# Substitutions in a nanobody against L antigen family member 3

The target is L antigen family member 3 from Dermanyssoidea.

Target sequence: MSCSEIPEQCKSTDDTSEVPKRHSVTFQIPMKSNAYAKIVQASLQVDPEPERSRCSKTIEVFDCDLRVHITGLDMKNLRNASTNFFELFDLVTQTIEQFGKD

Starting nanobody, numbered sequentially along the chain: QVQLQESGGGLVQAGGSLRLSCAASGHIPSSYWMGWFRQAPGKEREFVGAIHLSRGIKSYADSVKDRFTISRDNAKNTVYLEMNNLKPEDTAVYYCAAANVSALLFLLGGSGYYWGQGTQVTVSS

Predicted starting complex, target first:
């Protein structure tokens, strides 16, 4: 099943706002190591927001950085998606730190 | 209180590079972001990029990712914007700003920011 935020939905001429501009942001998050970054990446990808997400989110690891690219149909959508991402990111990293140090 | 001072602006040929600096002359909480906005004549101010002071997370607008790089010197309380492969559409006044993470992401002119005076970047063809 394709992502519901795919351009096909945005290309519908029925009720879509005119030609909405895509809004996007990229976060580059330094991590302790490449291995740690990959664990975080995998943990964040296990539990996607399946149908309520109006944006795309890509999570990649480059060296010791987690690179996250988020798109949305407007600035408020982008803001909410970014806020939700960082809430999940903080939960995941706190959980890994709790178990990984032992 | 806190003052932000930009430097490094100027005239550059398309394809060229510039490095902007923003020095802070006071304490900025480590939970804040510092970064850059730009405004071309007749256009709205737009987010360019920022760095979170304690977490080191960098954020970039899509239009400048892969061309612009933000870094900081914690010892000198300074944030830098390295701009590479400059294009005429990058012509704007570049403003340094400091704010909490929510304000920076939602901001186009919000209160609670520290703002610099701006530095002109002009990219000619």
């Amino acid at each position: 099943m394709s992502c519901s935020e795919i351009p096909e939905q945005c290309k519908s001429t029925d009720d879509t706002s005119e030609v909405p501009k895509r809004h996007s942001v990229t976060f580059q998050i330094p991590m302790k190591s490449n291995a740690y970054a990959k664990i975080v990446q995998a943990s964040l990808q296990v539990d996607p927001e399946p149908e309520r997400s109006r944006c795309s989110k890509t999570i990649e690891v480059f060296d010791c950085d987690l690179r996250v690219h988020i798109t949305g149909l407007d600035m408020k959508n982008l803001r909410n998606a970014s806020t939700n991402f960082f809430e999940l990111f903080d939960l995941v990293t706190q959980t890994i730190e709790q178990f990984g140090k032992d | 209180q806190v003052q932000l001072q930009e430097s490094g602006g100027g005239l550059v040929q398309a394809g060229g590079s510039l490095r902007l600096s923003c020095a802070a002359s006071g304490h900025i909480p480590s939970s804040y972001w510092m970064g850059w906005f730009r405004q071309a004549p007749g256009k709205e101010r737009e987010f360019v990029g920022a760095i979170h002071l304690s977490r080191g997370i960098k954020s970039y607008a899509d239009s400048v990712k892969d061309r612009f790089t933000i870094s900081r010197d914690n010892a000198k309380n300074t944030v830098y914007l390295e701009m590479n492969n400059l294009k005429p559409e990058d012509t704007a006044v570049y403003y340094c700003a400091a704010a909490n993470v929510s304000a920076l992401l939602f901001l186009l002119g919000g209160s609670g920011y520290y703002w610099g005076q701006g530095t002109q970047v002009t990219v000619s063809s």

All structures and binding effects described here are computed predictions, not measurements.

1. The mutant combining Ile57 to Thr and Phe106 to Gln is predicted to bind far more weakly than the starting design. In the nanobody's CDR2, Ile57 rests against target Phe27, Ile29 and Phe86, while Phe106 in CDR3 lies against target Arg79. The mutant cannot be placed reliably on the target. Both new side chains are polar and may sacrifice nonpolar packing, but their effects cannot be separated.

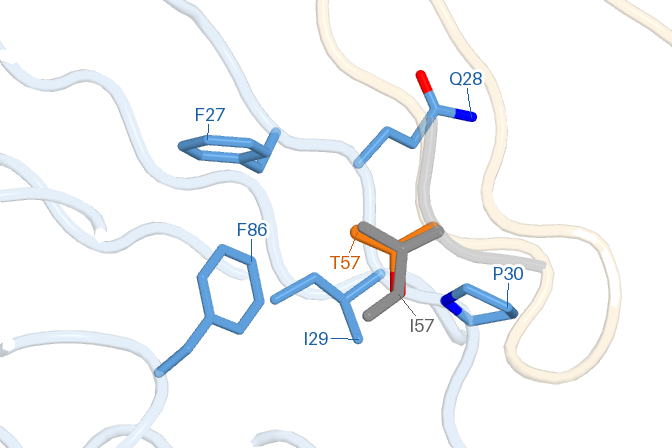
Ile57 to Thr, overlaid on the earlier pose near target Phe27, Ile29 and Phe86, with the old side chain gray, the new one orange and target residues blue. In every panel, a dashed line is a polar contact in that particular model; the text follows the consensus of the predictions, so the two can differ.

2. A binder with Gly56 to Pro and Phe106 to Asn is a much weaker predicted hit than the starting design. Gly56 only grazes target Gln28 and Pro30, and no dependable complex emerges for the mutant. Proline may restrict the CDR2 backbone, while asparagine removes the ring that lies against target Arg79.

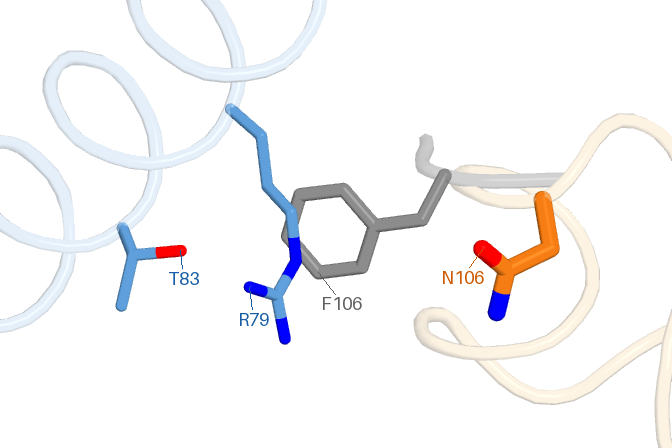
Phe106 to Asn, overlaid on the earlier pose beside target Arg79 and Thr83.

3. With Gly56 to Tyr and Phe106 to Tyr, predicted binding goes down. The binding mode is again uncertain, although the loss is smaller than with proline and asparagine at these positions. Retaining an aromatic ring near target Arg79 may soften the penalty, or position 56 may tolerate tyrosine better than proline.

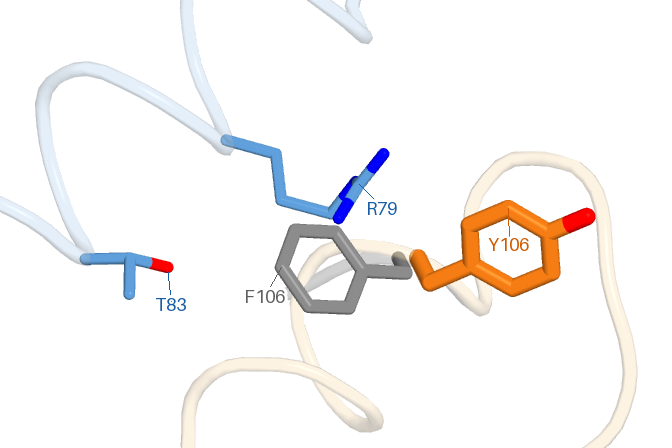
Phe106 to Tyr beside target Arg79 and Thr83.

4. By the model's reckoning, the mutant with Ser59 to Lys and Phe106 to Glu is a far weaker binder than the starting design. It has no well-defined position on the target. Lysine brings a long, charged chain where the small CDR2 serine meets target Phe27. Glutamate could in principle pair with target Arg79, but any such attraction appears insufficient here.

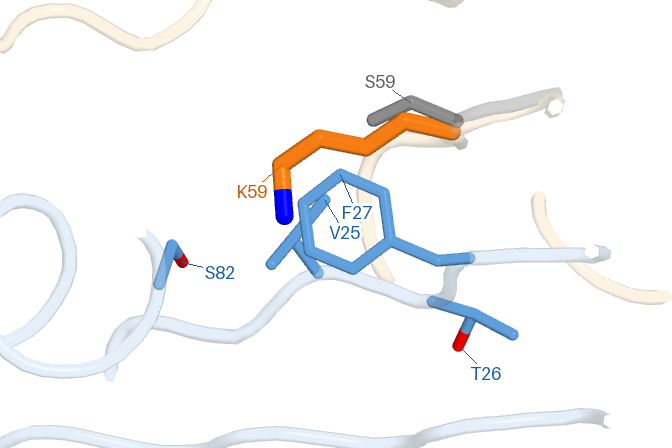
Ser59 to Lys, overlaid on the earlier pose near target Val25, Thr26 and Phe27.

5. Against the starting design, Leu105 to Ile with Phe106 to Pro is computed to be much weaker. These CDR3 neighbours originally contact target Phe27 and Arg79, respectively. A beta-branched residue followed by proline may distort the loop, although the mutant's placement is too uncertain to show this.

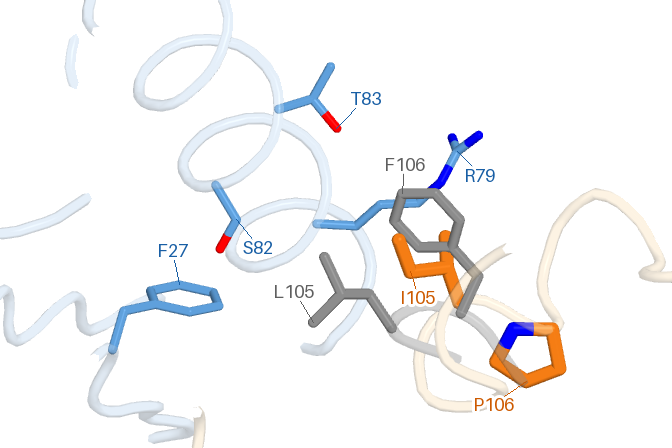
Leu105 to Ile and Phe106 to Pro, overlaid on the earlier pose near target Phe27 and Arg79.

6. In the mutant with Asn100 to Glu and Ser111 to Gly, the nanobody's predicted hold on the target is weaker. Neither original CDR3 residue touches the target consistently, and the mutant yields no trustworthy complex, so contacts do not explain the loss.

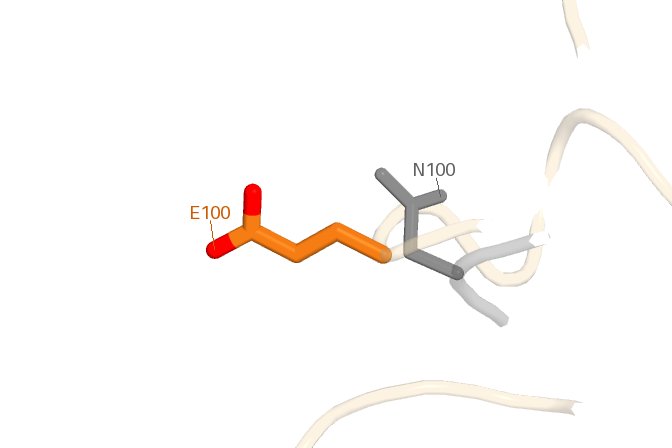
Asn100 to Glu, with no target residue close enough to be drawn.

7. Leu104 to Met with Gly110 to Glu registers a rise in predicted affinity, and this mutant becomes the best design so far. Neither CDR3 position makes a persistent target contact before or after the substitutions. Elsewhere, framework Asp62 gains a hydrogen bond to target Thr26. The benefit may therefore be indirect and cannot be assigned to either substitution.

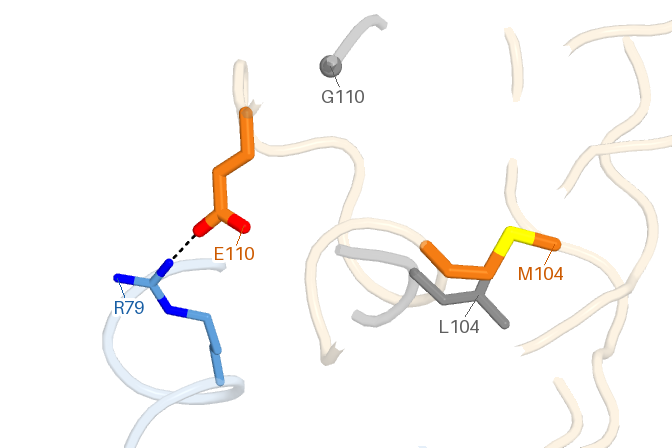
Leu104 to Met and Gly110 to Glu, shown with target Arg79.

8. A binder that adds Ile57 to Val and Leu105 to Ile is predicted to be far weaker than the best design so far. Both substitutions are conservative, yet the model no longer settles on a bound arrangement. Valine may underfill the space against target Phe27, Ile29 and Phe86, while isoleucine's different branching may disturb the contact of Leu105 with target Phe27.

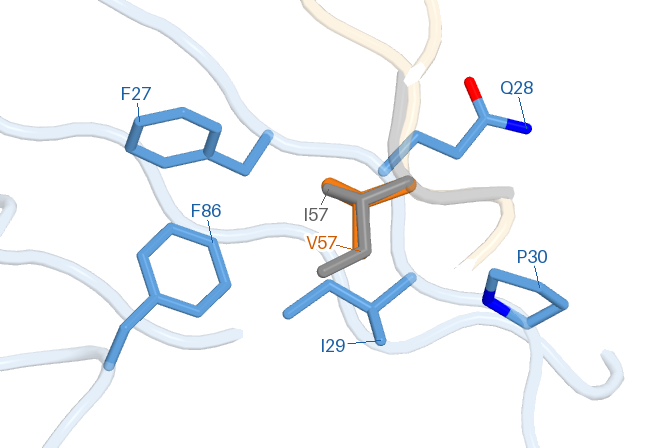
Ile57 to Val near target Phe27, Ile29 and Phe86.

9. With Ser59 to Tyr and Phe106 to Asp, modelled binding falls steeply. The mutant's contacts cannot be established. Tyrosine may be too bulky for the serine's place beside target Phe27, and aspartate, although opposite in charge to target Arg79, lacks the broad packing surface of phenylalanine.

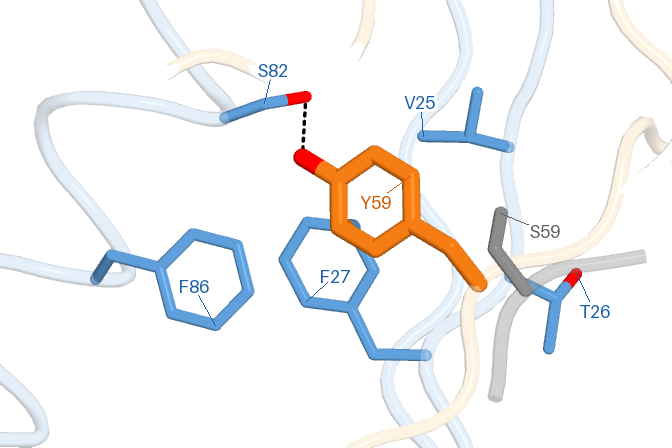
Ser59 to Tyr near target Val25, Phe27 and Phe86.

10. The model rates the mutant with Lys58 to Val and Leu108 to Gln a weaker binder than the best design so far. Position 58 keeps its hydrogen bond with target Gln28, which joins the backbones and does not require lysine. In CDR3, Leu108 brushes target Met75 and Arg79, whereas glutamine reaches only Arg79. Lost nonpolar contact may contribute, though a cost from valine cannot be excluded.

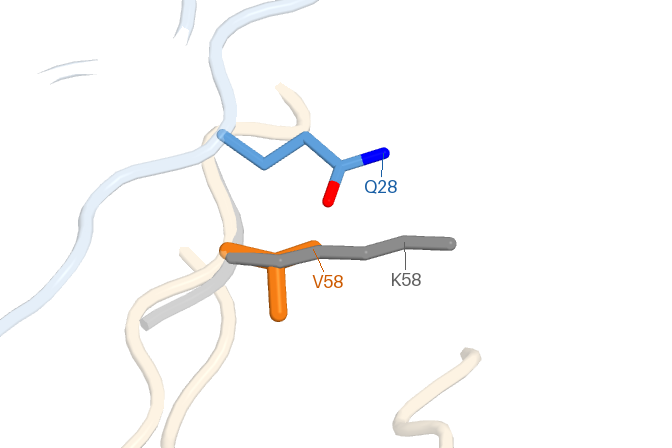
Lys58 to Val beside target Gln28.

11. Compared with the best design so far, Ser54 to Gly with Leu108 to Phe is predicted to be stronger, and both substitutions are carried forward. Position 54 in CDR2 has no lasting target contact in either form. Phe108 turns leucine's glancing contact into packing against target Met75, Leu78 and Arg79. A larger ring plausibly suits this largely nonpolar helical surface, although the glycine may also contribute.

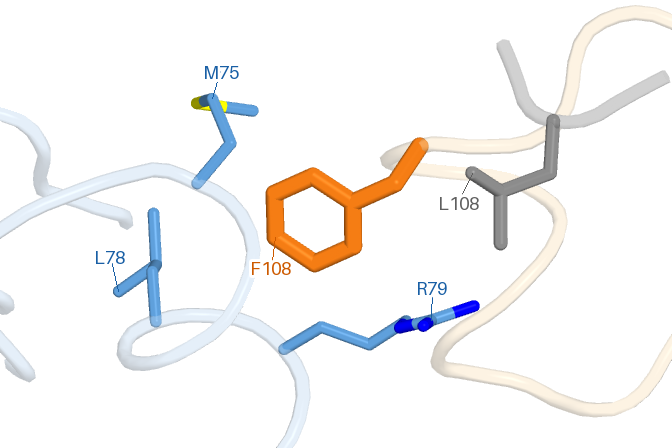
Leu108 to Phe near target Met75, Leu78 and Arg79, with the old binder overlaid on the new pose.

12. In the Arg55 to Ser mutant, the nanobody's computed hold on the target is far weaker. Arg55 in CDR2 forms a salt bridge with target Asp90, whereas the short, neutral serine merely skims target Pro30. Because this substitution is made alone, the loss belongs to position 55 and most likely reflects the missing charge pair.

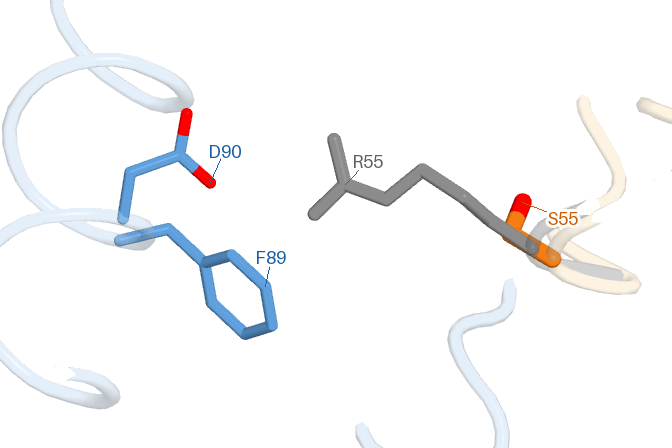
Arg55 to Ser near target Phe89 and Asp90.

13. Trp33 to Ser registers a gain in predicted affinity and is retained. Although this CDR1 tryptophan lies against target Phe27 in the starting design, it has no stable target contact by this stage, and neither does serine. Target Thr26 also loses its hydrogen bond with nanobody Asp62 and its packing with nanobody Lys65. The contacts do not account for the gain, though removing a bulky ring might let neighbouring loops settle differently.

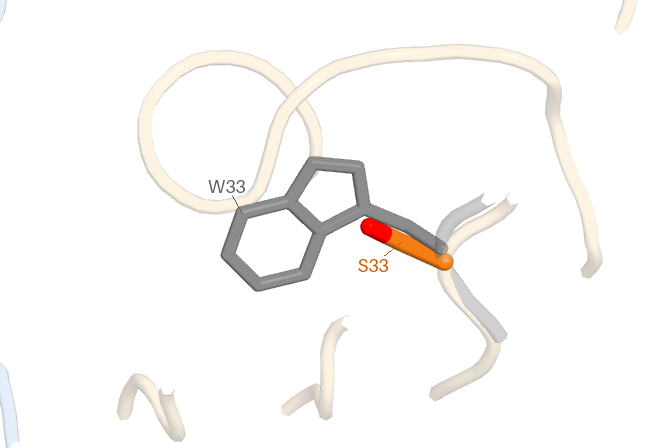
Trp33 to Ser, with no target residue near enough to be shown.

14. A binder with Ser59 to Leu and Phe108 to Gln is expected to be much weaker than the best design so far. Leu59 contacts target Val25 as well as Phe27, and nanobody Asp62 gains packing against target Ser24. Gln108 lies against target Arg79 and hydrogen-bonds to it, but gives up target Met75 and Leu78. The salt bridge that nanobody Glu110 has by now formed with Arg79 also disappears. These losses on the helix may outweigh the new contacts.

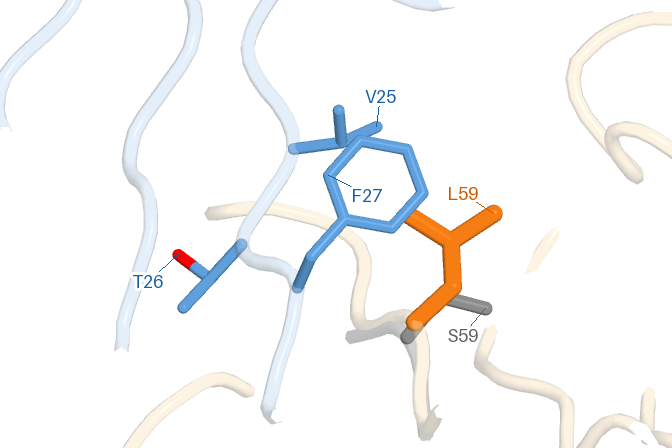
Ser59 to Leu beside target Val25, Thr26 and Phe27.

15. With Ala103 to Pro and Leu105 to Ala, predicted binding goes up, and both substitutions are kept. Position 103 touches target Phe27 only lightly in either form. Leu105 by now rests against target Arg79, while alanine has no consistent contact, so direct packing does not explain the improvement. Proline may stiffen CDR3 in a favourable shape, or alanine may relieve crowding.

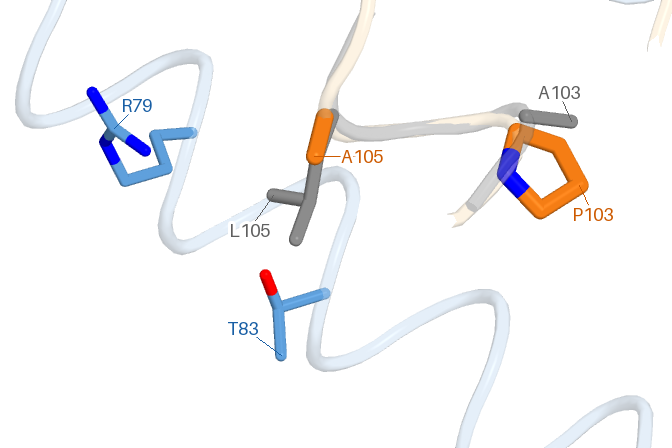
Ala103 to Pro and Leu105 to Ala, shown with target Arg79 and Thr83.

16. By the model's estimate, the mutant with Ile57 to Pro and Lys58 to Leu binds far more weakly than the best design so far. Beforehand, Ile57 sits against target Ile29 and Phe86, and the Lys58 backbone pairs with target Gln28; afterwards, no reliable complex is found. Proline fits poorly in paired strands and could disturb both interactions, although leucine's part is unknown.

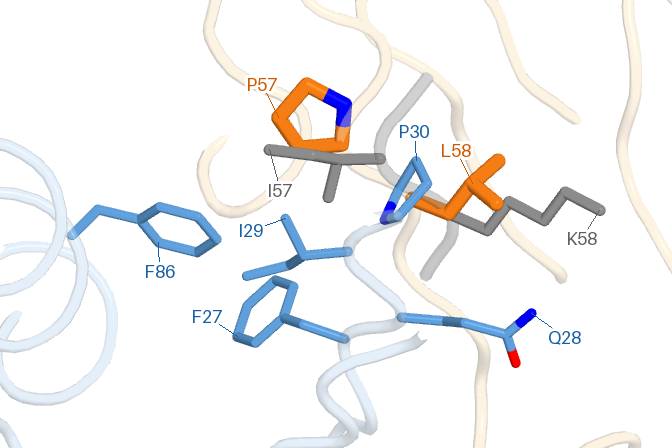
Ile57 to Pro and Lys58 to Leu near target Gln28, Ile29 and Phe86.

The best design overall carries Trp33 to Ser, Ser54 to Gly, Ala103 to Pro, Leu104 to Met, Leu105 to Ala, Leu108 to Phe and Gly110 to Glu. It is predicted to bind far better than the starting nanobody, and its interface is modelled with confidence.

Final sequence: QVQLQESGGGLVQAGGSLRLSCAASGHIPSSYSMGWFRQAPGKEREFVGAIHLGRGIKSYADSVKDRFTISRDNAKNTVYLEMNNLKPEDTAVYYCAAANVSPMAFLFGESGYYWGQGTQVTVSS

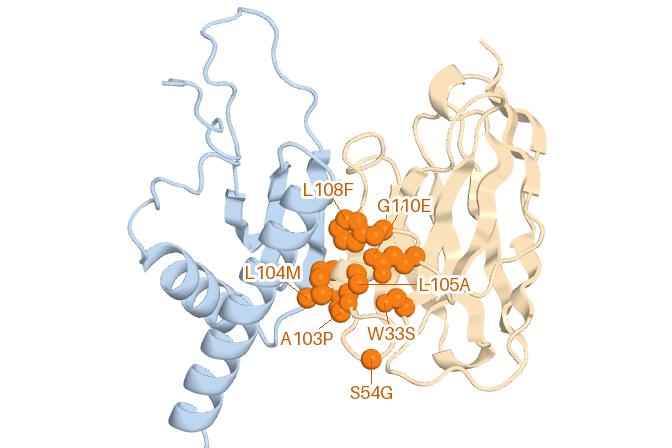
The whole final complex, with the target pale blue, the nanobody pale orange and side chains that differ from the start as orange spheres.

The predictions favour a binder that pairs with the target's strand while covering the nearby helical surface. Along the strand, the backbones of nanobody Lys58 and Tyr60 hydrogen-bond to target Gln28 and Thr26, respectively. Nearby, the favoured side chains are a long, positive Arg55 for target Asp90, a hydrophobic Ile57 for target Ile29 and Phe86, and a small Ser59 for target Phe27. Acidic framework residues extend the interface, with Asp62 hydrogen-bonding to target Ser24 and His69, and Asp66 forming a salt bridge with target Arg67.

On the helical side, the predictions favour large nonpolar side chains and a complementary charge in CDR3. In the final complex, the flexible Met104 lies against target Phe27, Ser82, Thr83 and Phe86, the aromatic Phe108 covers target Met75 and Arg79, and Glu110 pairs with that same arginine. Small residues suffice at nanobody positions 33, 54 and 105.

The clearest substitution to avoid is Arg55 to Ser. Mutants that replace Ile57, Ser59 or Phe106, or put glutamine at position 108, are also consistently predicted to bind more weakly. That evidence comes only from paired substitutions, however, and Phe106 is not among the final design's main contacts, so retaining it is a precaution rather than a demonstrated requirement.